Editing a nanobody against an actinomycete dehydrogenase domain

The target is a glycerol-3-phosphate dehydrogenase NAD-dependent N-terminal domain-containing protein from Actinomycetes.

Target sequence: MSRRVAVYGAGSWGTAFSLVLADAGCEVTLWGRRPALTKAINETRSNPDYLPDVKLPANVTATSEPAEAARGADIVVLAVSAQNARTLMEAWHVLWEPRTVFVSLMKGIELGTGRVMSEVIAETTGAGSELMGILENGSGRNFVTVTNVSFSATCLAAEIPWSWGFCLC

Starting nanobody: QVQLVESGGGLVRPGGSLRLSCAASGSISSINSMGWYRQAPGKQRELVARINKYGITAYADSVKGRFTISRDNAKNAVYLQMNSLKPEDTAVYYCNAVRIQGGRTDYWGQGTQVTVSS

Predicted starting complex, target first:
């Protein structure tokens, strides 16, 4: 069975991670704020603004509607700006199922509060640490282990971002 | 703690309408969202509609355009207007309230039966 994954954030990392997930067999919906960009992604199979040299497979679909990305998603990948995360997630949490697994690609802390992204996710959604994974660009060193029946032990120990496609999907 | 009281269920012919009500009482200041789930015999409980304190809603695809969730902040109540009812809408409907405060806590009502039959 193909998993459905919502990726929120159509910047460089969100787009690249969508490719990793799609290559591993997930059905991916990539949310981006700008309708013109998401239309361009769908029409050209490329993100012209952030990853123009990479062709996206057909199992990546872009949308500017956050509810459309959430439909049927078992996993939510968060790749928005750390400084916008709380506001966006406070609005969006009703779109997600209670058992949703969150994977954060967001970098840094929330200025003003000092919260790390796992805390922002917990405070906006109520998700416990068992429903979260934290991935940082180019490194596995700062993983928050995601533990549930949907992931293998090999995936939870992975330090290389590209291996997460096999684990999540 | 939070107590949820549902009302408005019943028997209705296909194409008819019902309005479900759910009032929350108790320690309600930290309730983040409220909504409705339903369970038909032999099936898993499924989302029908949810609404958060900012007015943002989510609906199951099977009820979009027919059902409308709304809330009354002063009464801490949520309503489900169900129009164009079909036999497949027959289920026990449960009110749900979610508190997000150091973790997620769900509260459930006892359920109200909705039966759509000729």
């Amino acid at each position: 069975m193909s998993r459905r994954v919502a990726v929120y954030g159509a910047g460089s990392w969100g787009t690249a991670f969508s490719l990793v997930l799609a290559d591993a067999g997930c059905e991916v919906t990539l949310w981006g704020r700008r309708p013109a960009l998401t239309k361009a992604i769908n029409e050209t199979r490329s993100n012209p603004d952030y990853l123009p040299d990479v062709k996206l497979p057909a199992n990546v679909t872009a949308t500017s509607e956050p509810a459309e990305a959430a439909r049927g998603a078992d996993i939510v990948v968060l790749a928005v700006s750390a400084q916008n995360a709380r506001t966006l997630m406070e609005a969006w949490h009703v779109l997600w199922e209670p058992r949703t697994v969150f994977v954060s690609l967001m970098k840094g802390i929330e200025l003003g509060t000092g919260r790390v992204m796992s805390e922002v996710i917990a405070e906006t959604t109520g998700a416990g640490s068992e429903l979260m994974g934290i991935l940082e660009n180019g490194s596995g060193r700062n993983f928050v282990t995601v533990t549930n029946v949907s992931f293998s032990a090999t995936c939870l120990a992975a330090e290389i971002p590209w291996s997460w496609g096999f684990c999540l999907c | 703690q939070v107590q949820l009281v549902e009302s408005g269920g019943g028997l209705v012919r296909p194409g008819g309408s019902l309005r479900l009500s759910c009032a929350a009482s108790g320690s309600i200041s930290s309730i983040n969202s409220m909504g409705w789930y339903r369970q038909a015999p032999g099936k898993q409980r499924e989302l029908v509609a949810r609404i958060n304190k900012y007015g943002i809603t989510a609906y199951a695809d099977s009820v979009k355009g027919r059902f409308t969730i709304s809330r009354d902040n002063a009464k801490n109540a949520v309503y489900l207007q169900m129009n164009s009812l079909k036999p497949e809408d027959t289920a026990v409907y449960y009110c749900n309230a979610v508190r997000i405060q150091g973790g997620r806590t769900d509260y459930w009502g006892q359920g109200t039966q909705v039966t759509v039959s000729s």

All structures and binding outcomes described here were computed; none was measured in a laboratory.

The first variant carried I56F, in CDR2 of the nanobody (residues are numbered sequentially along each chain). In the predictions, the binder bearing I56F underperformed the current lead, which at this point was the starting nanobody. Neither model placed the binder on the target with confidence, so there were no contacts to explain the result. The starting nanobody remained the lead.

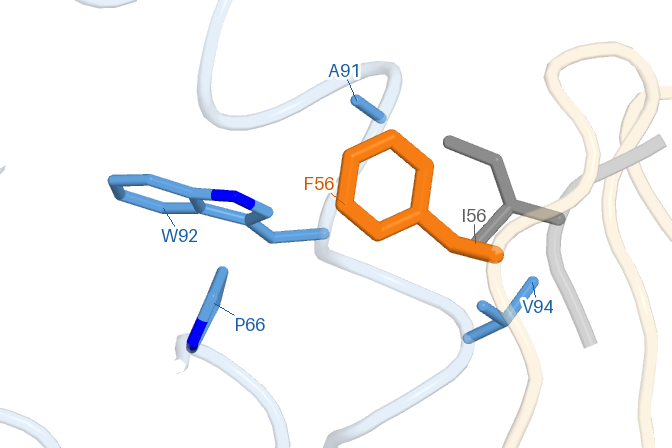
Close-up of the I56F edit, with the old side chain in gray, the new one in orange and target residues P66, A91, W92 and V94 in blue. These views use one predicted model apiece and draw its polar contacts as dashes; the text follows the consensus of the predictions, so the two can differ.

The next variant carried G102Y, in CDR3. Given G102Y, the variant was expected to surpass the current lead in binding the target, and it became the new lead. Glycine has no side chain, whereas tyrosine brings a large aromatic one, yet Y102 held no steady contact with the target. Its benefit may have been indirect, but the contacts don't show how.

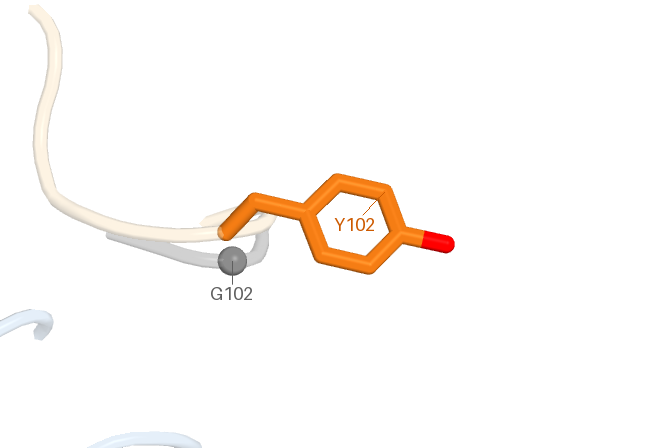
Close-up of the G102Y edit, with no target residue near enough to be drawn.

I56F was then tried again, now on the lead containing Y102. For the I56F variant, the modelled interface bound worse, and the lead was kept. In that lead, I56 packed against V94 of the target; with F56, the binder could no longer be placed reliably. Both side chains are hydrophobic, so a loss of greasy character can't be the reason. The larger ring may have been hard to accommodate in this setting.

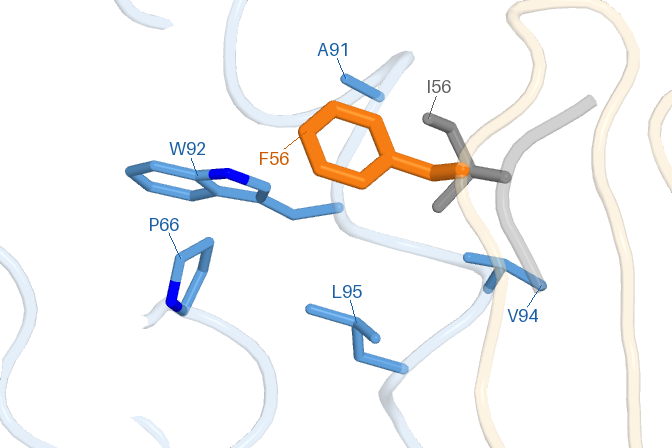
Close-up of the I56F edit on the Y102 background, with target residues P66, A91, W92, V94 and L95.

Another variant combined S33G in CDR1 with R104K in CDR3. Per the model, the pair probably impaired recognition of the target, and by a large margin, so it was dropped. In the lead, S33 only grazed H93 of the target, while R104 lay against P98 and G126. Neither contact could be confirmed in the variant. Lysine keeps arginine's positive charge, so charge alone may not be enough at 104, but the two edits were made together and the blame can't be divided.

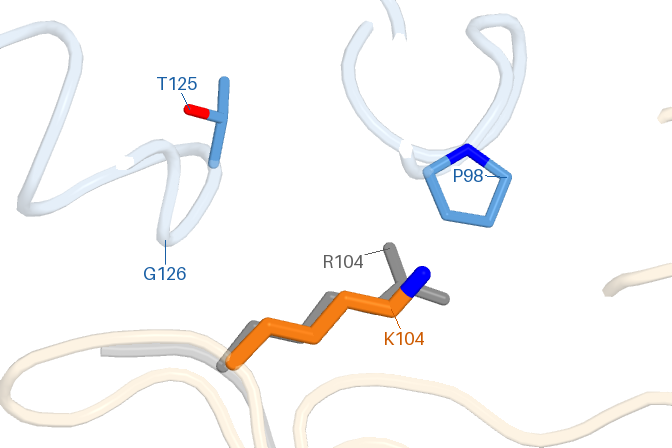
Close-up of the R104K edit, laid onto the earlier design's pose, with target residues P98, T125 and G126.

Two CDR2 edits came next, N52Y and I56M. In the predictions, the binder bearing both underperformed the current lead by a wide margin, and the lead stood. N52 had used its side chain to hydrogen-bond to the backbone of the target's A91 while also packing on V94, which I56 touched too. The variant had no dependable pose. Tyrosine is much bulkier than asparagine and may not have fitted so close to the target, though the methionine could also have contributed.

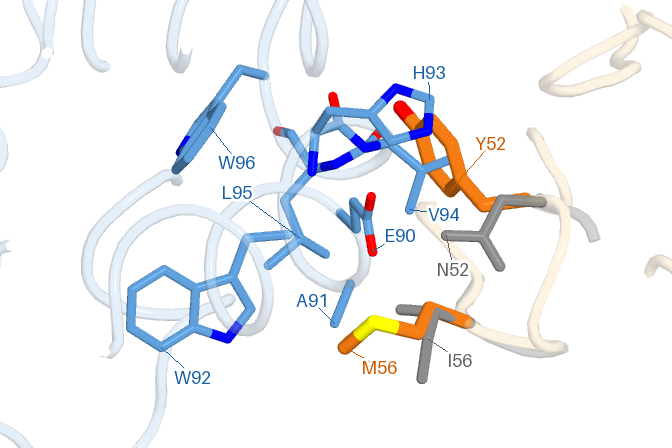
Close-up of the N52Y and I56M edits, laid onto the earlier design's pose, with target residues E90, A91, W92, H93, V94, L95 and W96.

N52A tested position 52 by itself. Given N52A, the variant was expected to fall far short of the current lead in binding the target, and it was not carried forward. Alanine's side chain cannot hydrogen-bond, so the link to the backbone of A91 had to go, and alanine also offers less surface to V94. Losing both without replacement is a likely reason for the drop.

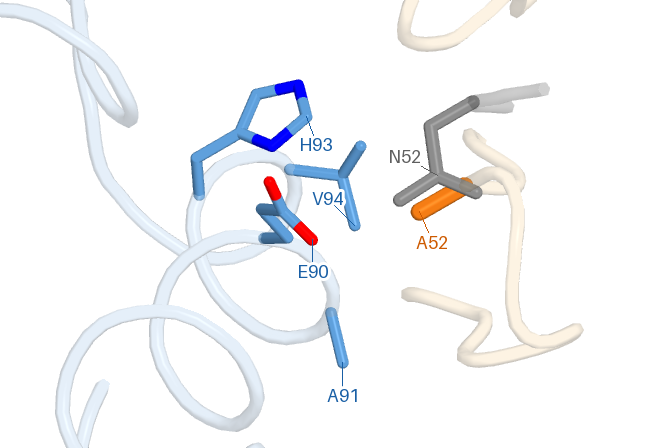
Close-up of the N52A edit, with target residues E90, A91, H93 and V94.

R50I changed another CDR2 residue. For the R50I variant, the modelled interface bound far worse, leaving the lead in place. The side chain of R50 had hydrogen-bonded to the backbone of V94 and W96 on the target and packed on V94. Isoleucine could still offer a hydrophobic surface, but it has no charge and cannot form those hydrogen bonds, which may be why the pose was lost.

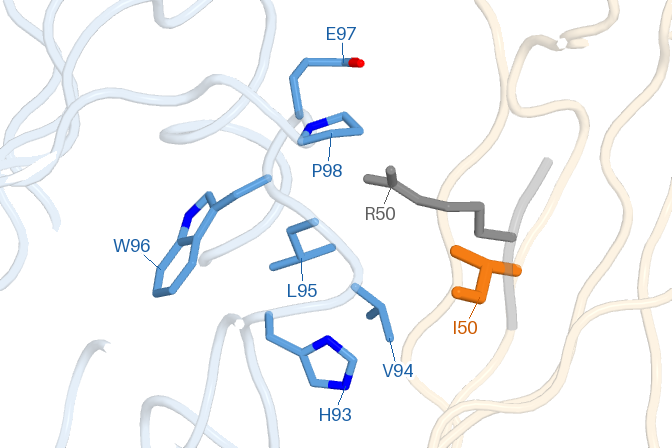
Close-up of the R50I edit, with target residues H93, V94, L95, W96, E97 and P98.

N32S made a smaller change, in CDR1. Per the model, N32S probably impaired recognition of the target, so the lead was unchanged. N32 had made only a marginal contact with H93, and S32 had no trustworthy pose to compare. Both residues are polar, and so slight a contact does not really account for the result.

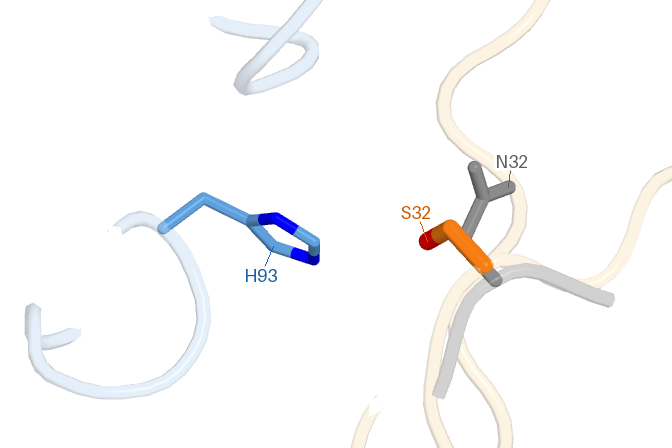
Close-up of the N32S edit, with target residue H93.

V98L lengthened a hydrophobic side chain in CDR3. In the predictions, the binder bearing V98L outperformed the current lead and replaced it. V98 had held no steady contact, while the longer L98 just reached H93. Elsewhere, R104 gained a side-chain hydrogen bond to the backbone of the target's T125, and the binder's D61 lost its contact with R71. The new hydrogen bond may have mattered more than the light touch from L98.

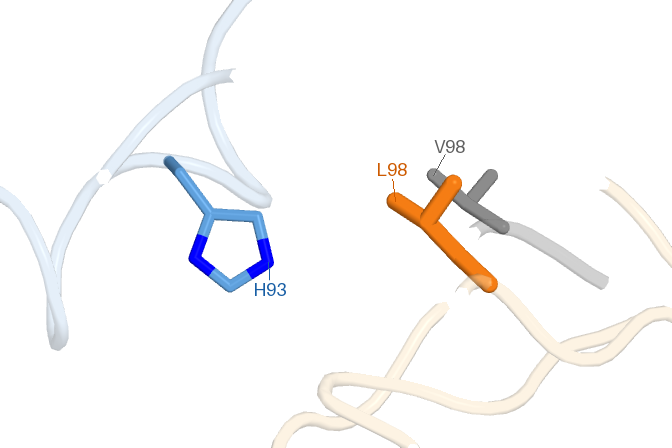
Close-up of the V98L edit, with target residue H93.

N52A was now repeated on the L98 lead. Given N52A, the variant was expected to fall far short of the current lead in binding the target, and it was set aside. Here N52 was hydrogen-bonded to the backbone of both E90 and A91 and packed on V94. As before, alanine could not replace the hydrogen bonds, and no reliable pose remained.

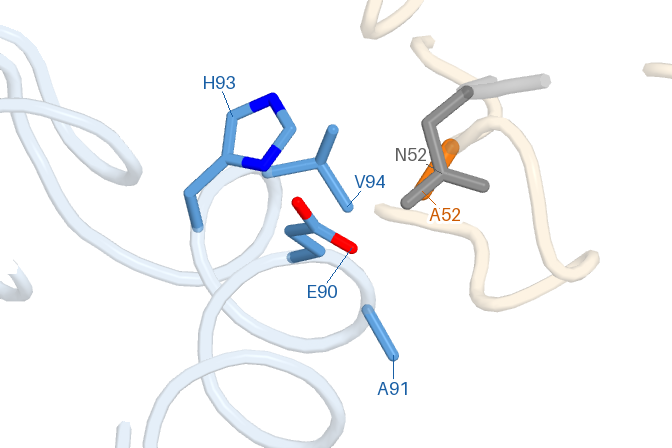
Close-up of the N52A edit on the L98 background, with target residues E90, A91, H93 and V94.

The following variant joined N52A to I56F. For this double variant, the modelled interface bound better, and it became the new lead. A52 made only light contacts, but F56 spread across P66, A91, W92, V94 and L95, a much broader hydrophobic patch than I56 had covered. S33 gained a hydrogen bond to H93, and A58 now packed on V94. In exchange, R50 lost its hydrogen bond to the backbone of V94, and Y54 lost most of its contact with E90. N52A alone had just failed on the same lead, so the gain depended on F56 being present. The smaller alanine may have made room for the ring, although I56F alone was not tried on this lead.

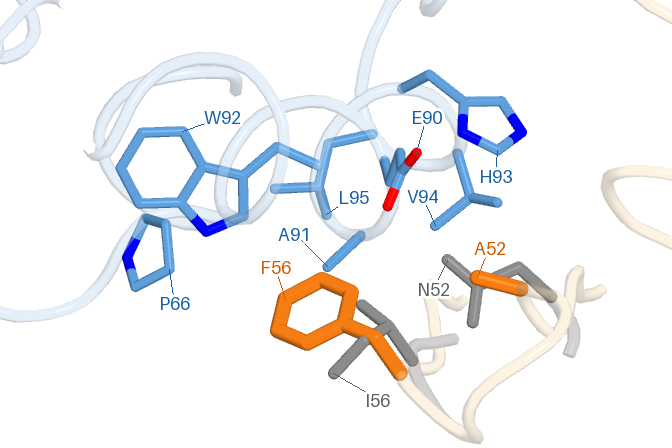
Close-up of the N52A and I56F edits, with target residues P66, E90, A91, W92, H93, V94 and L95.

S33I in CDR1 and Y54T in CDR2 were introduced together. Per the model, the pair probably impaired recognition of the target severely, so the lead was retained. S33 had been hydrogen-bonded to H93, which isoleucine's side chain cannot do, while Y54 had only brushed E90. The loss at 33 looks the more serious, but this variant could not separate the two edits.

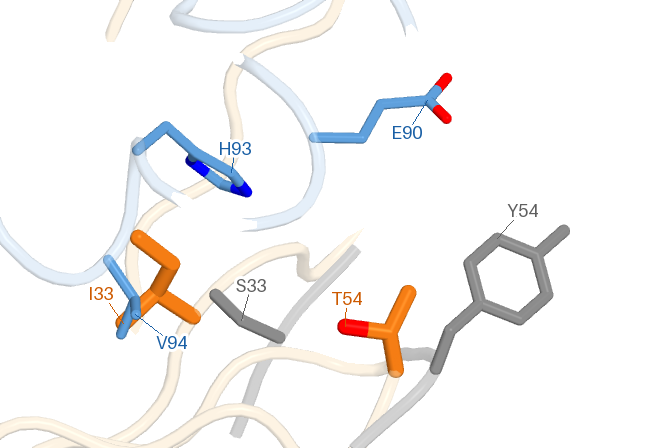
Close-up of the S33I and Y54T edits, with target residues E90, H93 and V94.

Y54L returned to position 54 alone. In the predictions, the binder bearing Y54L outperformed the current lead and took its place. Y54's faint contact with E90 disappeared, and L54 held no steady contact of its own. The tyrosine contact was evidently dispensable in the model, but the contacts give no reason for an actual gain.

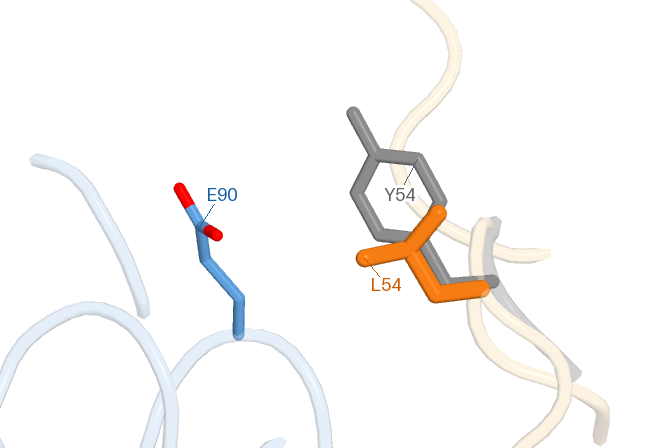
Close-up of the Y54L edit, with target residue E90.

I100S altered the middle of CDR3. Given I100S, the variant was expected to fall far short of the current lead in binding the target, and it was rejected. I100 had packed on H93, E123, T124 and T125, bridging two parts of the target. Serine is smaller and polar, so it probably could not supply the same hydrophobic packing.

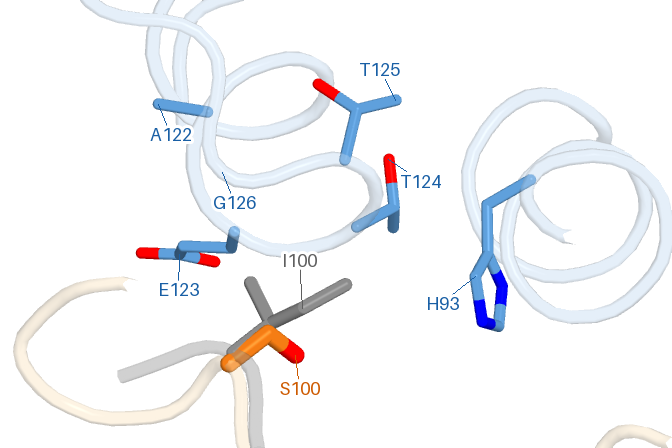
Close-up of the I100S edit, laid onto the earlier design's pose, with target residues H93, A122, E123, T124, T125 and G126.

I100F kept the position hydrophobic but made it larger and aromatic. For the I100F variant, the modelled interface bound about as well as before, so the lead was not replaced. F100 still packed on H93, T124 and T125, and it reached G126 in place of E123. However, R104 lost its hydrogen bond to the backbone of T125 and its packing on G126. The ring's contacts may have roughly offset that loss.

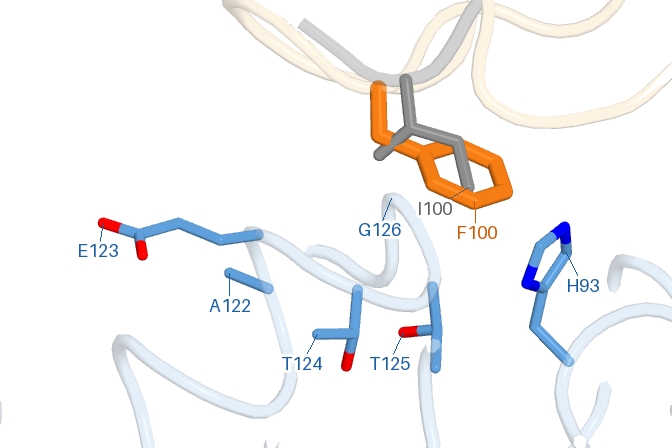
Close-up of the I100F edit, with target residues H93, A122, E123, T124, T125 and G126.

L98R put a positive charge at position 98 in CDR3. Per the model, L98R probably impaired recognition of the target, again by a large margin, and the lead held. L98 had touched H93 only lightly, so lost contact explains little. A long, charged side chain may simply have suited this spot poorly.

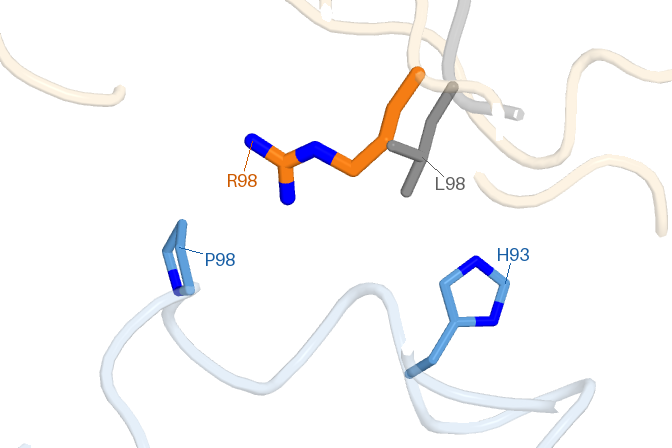
Close-up of the L98R edit, with target residues H93 and P98.

S33E changed CDR1 position 33 without any companion edit. In the predictions, the binder bearing S33E underperformed the current lead by a wide margin and was discarded. S33 had both hydrogen-bonded to and packed on H93. Glutamate can also form hydrogen bonds, so its greater size or its negative charge is the likelier problem.

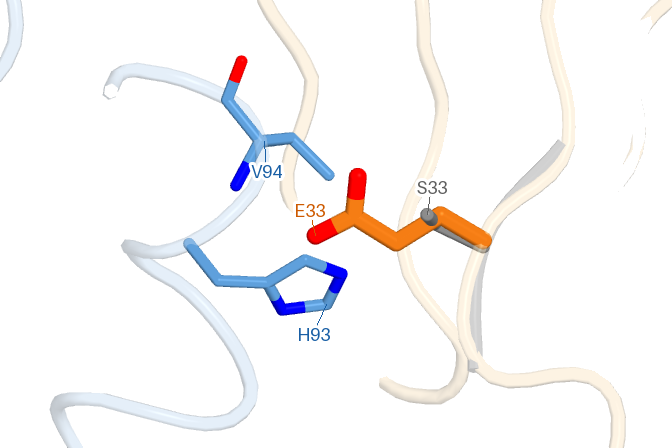
Close-up of the S33E edit, laid onto the earlier design's pose, with target residues H93 and V94.

L98D placed a negative charge where L98R had placed a positive one. Given L98D, the variant was expected to fall far short of the current lead in binding the target, and the lead survived. Aspartate is shorter than arginine and opposite in charge, yet it did no better, which suggests that charge of either sign is unwelcome here.

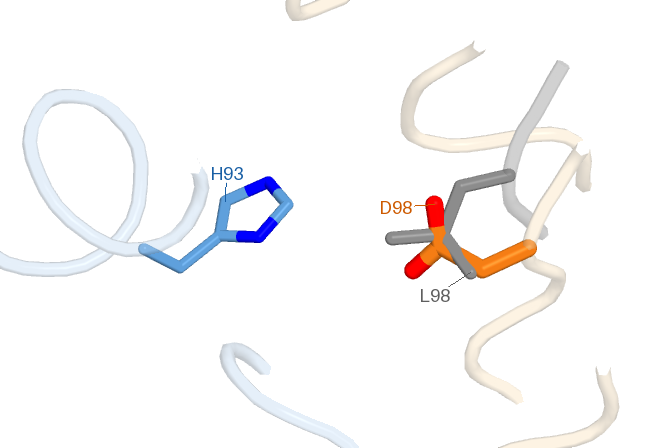
Close-up of the L98D edit, with target residue H93.

The best design overall was therefore the Y54L variant, which also carried G102Y, V98L, N52A and I56F. It was predicted to bind far better than the starting nanobody, with a confidently modelled interface.

Final nanobody: QVQLVESGGGLVRPGGSLRLSCAASGSISSINSMGWYRQAPGKQRELVARIAKLGFTAYADSVKGRFTISRDNAKNAVYLQMNSLKPEDTAVYYCNALRIQYGRTDYWGQGTQVTVSS

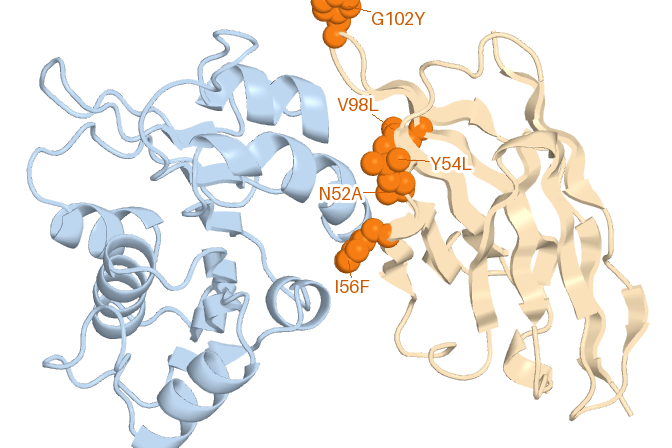
The whole final complex, with the target in pale blue, the binder in pale orange and the side chains that differ from the start as orange spheres.

The predictions favor a binder that covers the target's helical stretch from E90 to L95 and also reaches E123 to G126. Position 56 carries much of the first contact and favors a large aromatic side chain, but only with a small residue at 52: F56 failed beside N52, and A52 failed beside I56. Position 33 favors serine, small and able to hydrogen-bond to H93. Glutamate failed there alone, while glycine and isoleucine failed in company with other edits.

At 50, arginine is the safer choice. Isoleucine failed before the 52 and 56 pair arrived, and in the final model R50 still packs on V94. At 100, a sizeable hydrophobic residue is needed to cover H93, T124 and T125; isoleucine and phenylalanine both serve, and serine does not. Arginine at 104 packs on P98 and G126 and hydrogen-bonds to the backbone of T125, though lysine was tested there only alongside S33G.

Position 98 favors leucine over valine and should not be charged. Y102 and L54 helped without steady contacts of their own, and N32 is better kept than changed to serine, so contacts alone do not settle every choice. Finally, D61 forms a salt bridge with the target's R71, while K64 places a like charge near it. Neither was edited, but the chemistry argues for keeping D61 and against adding more positive charge there.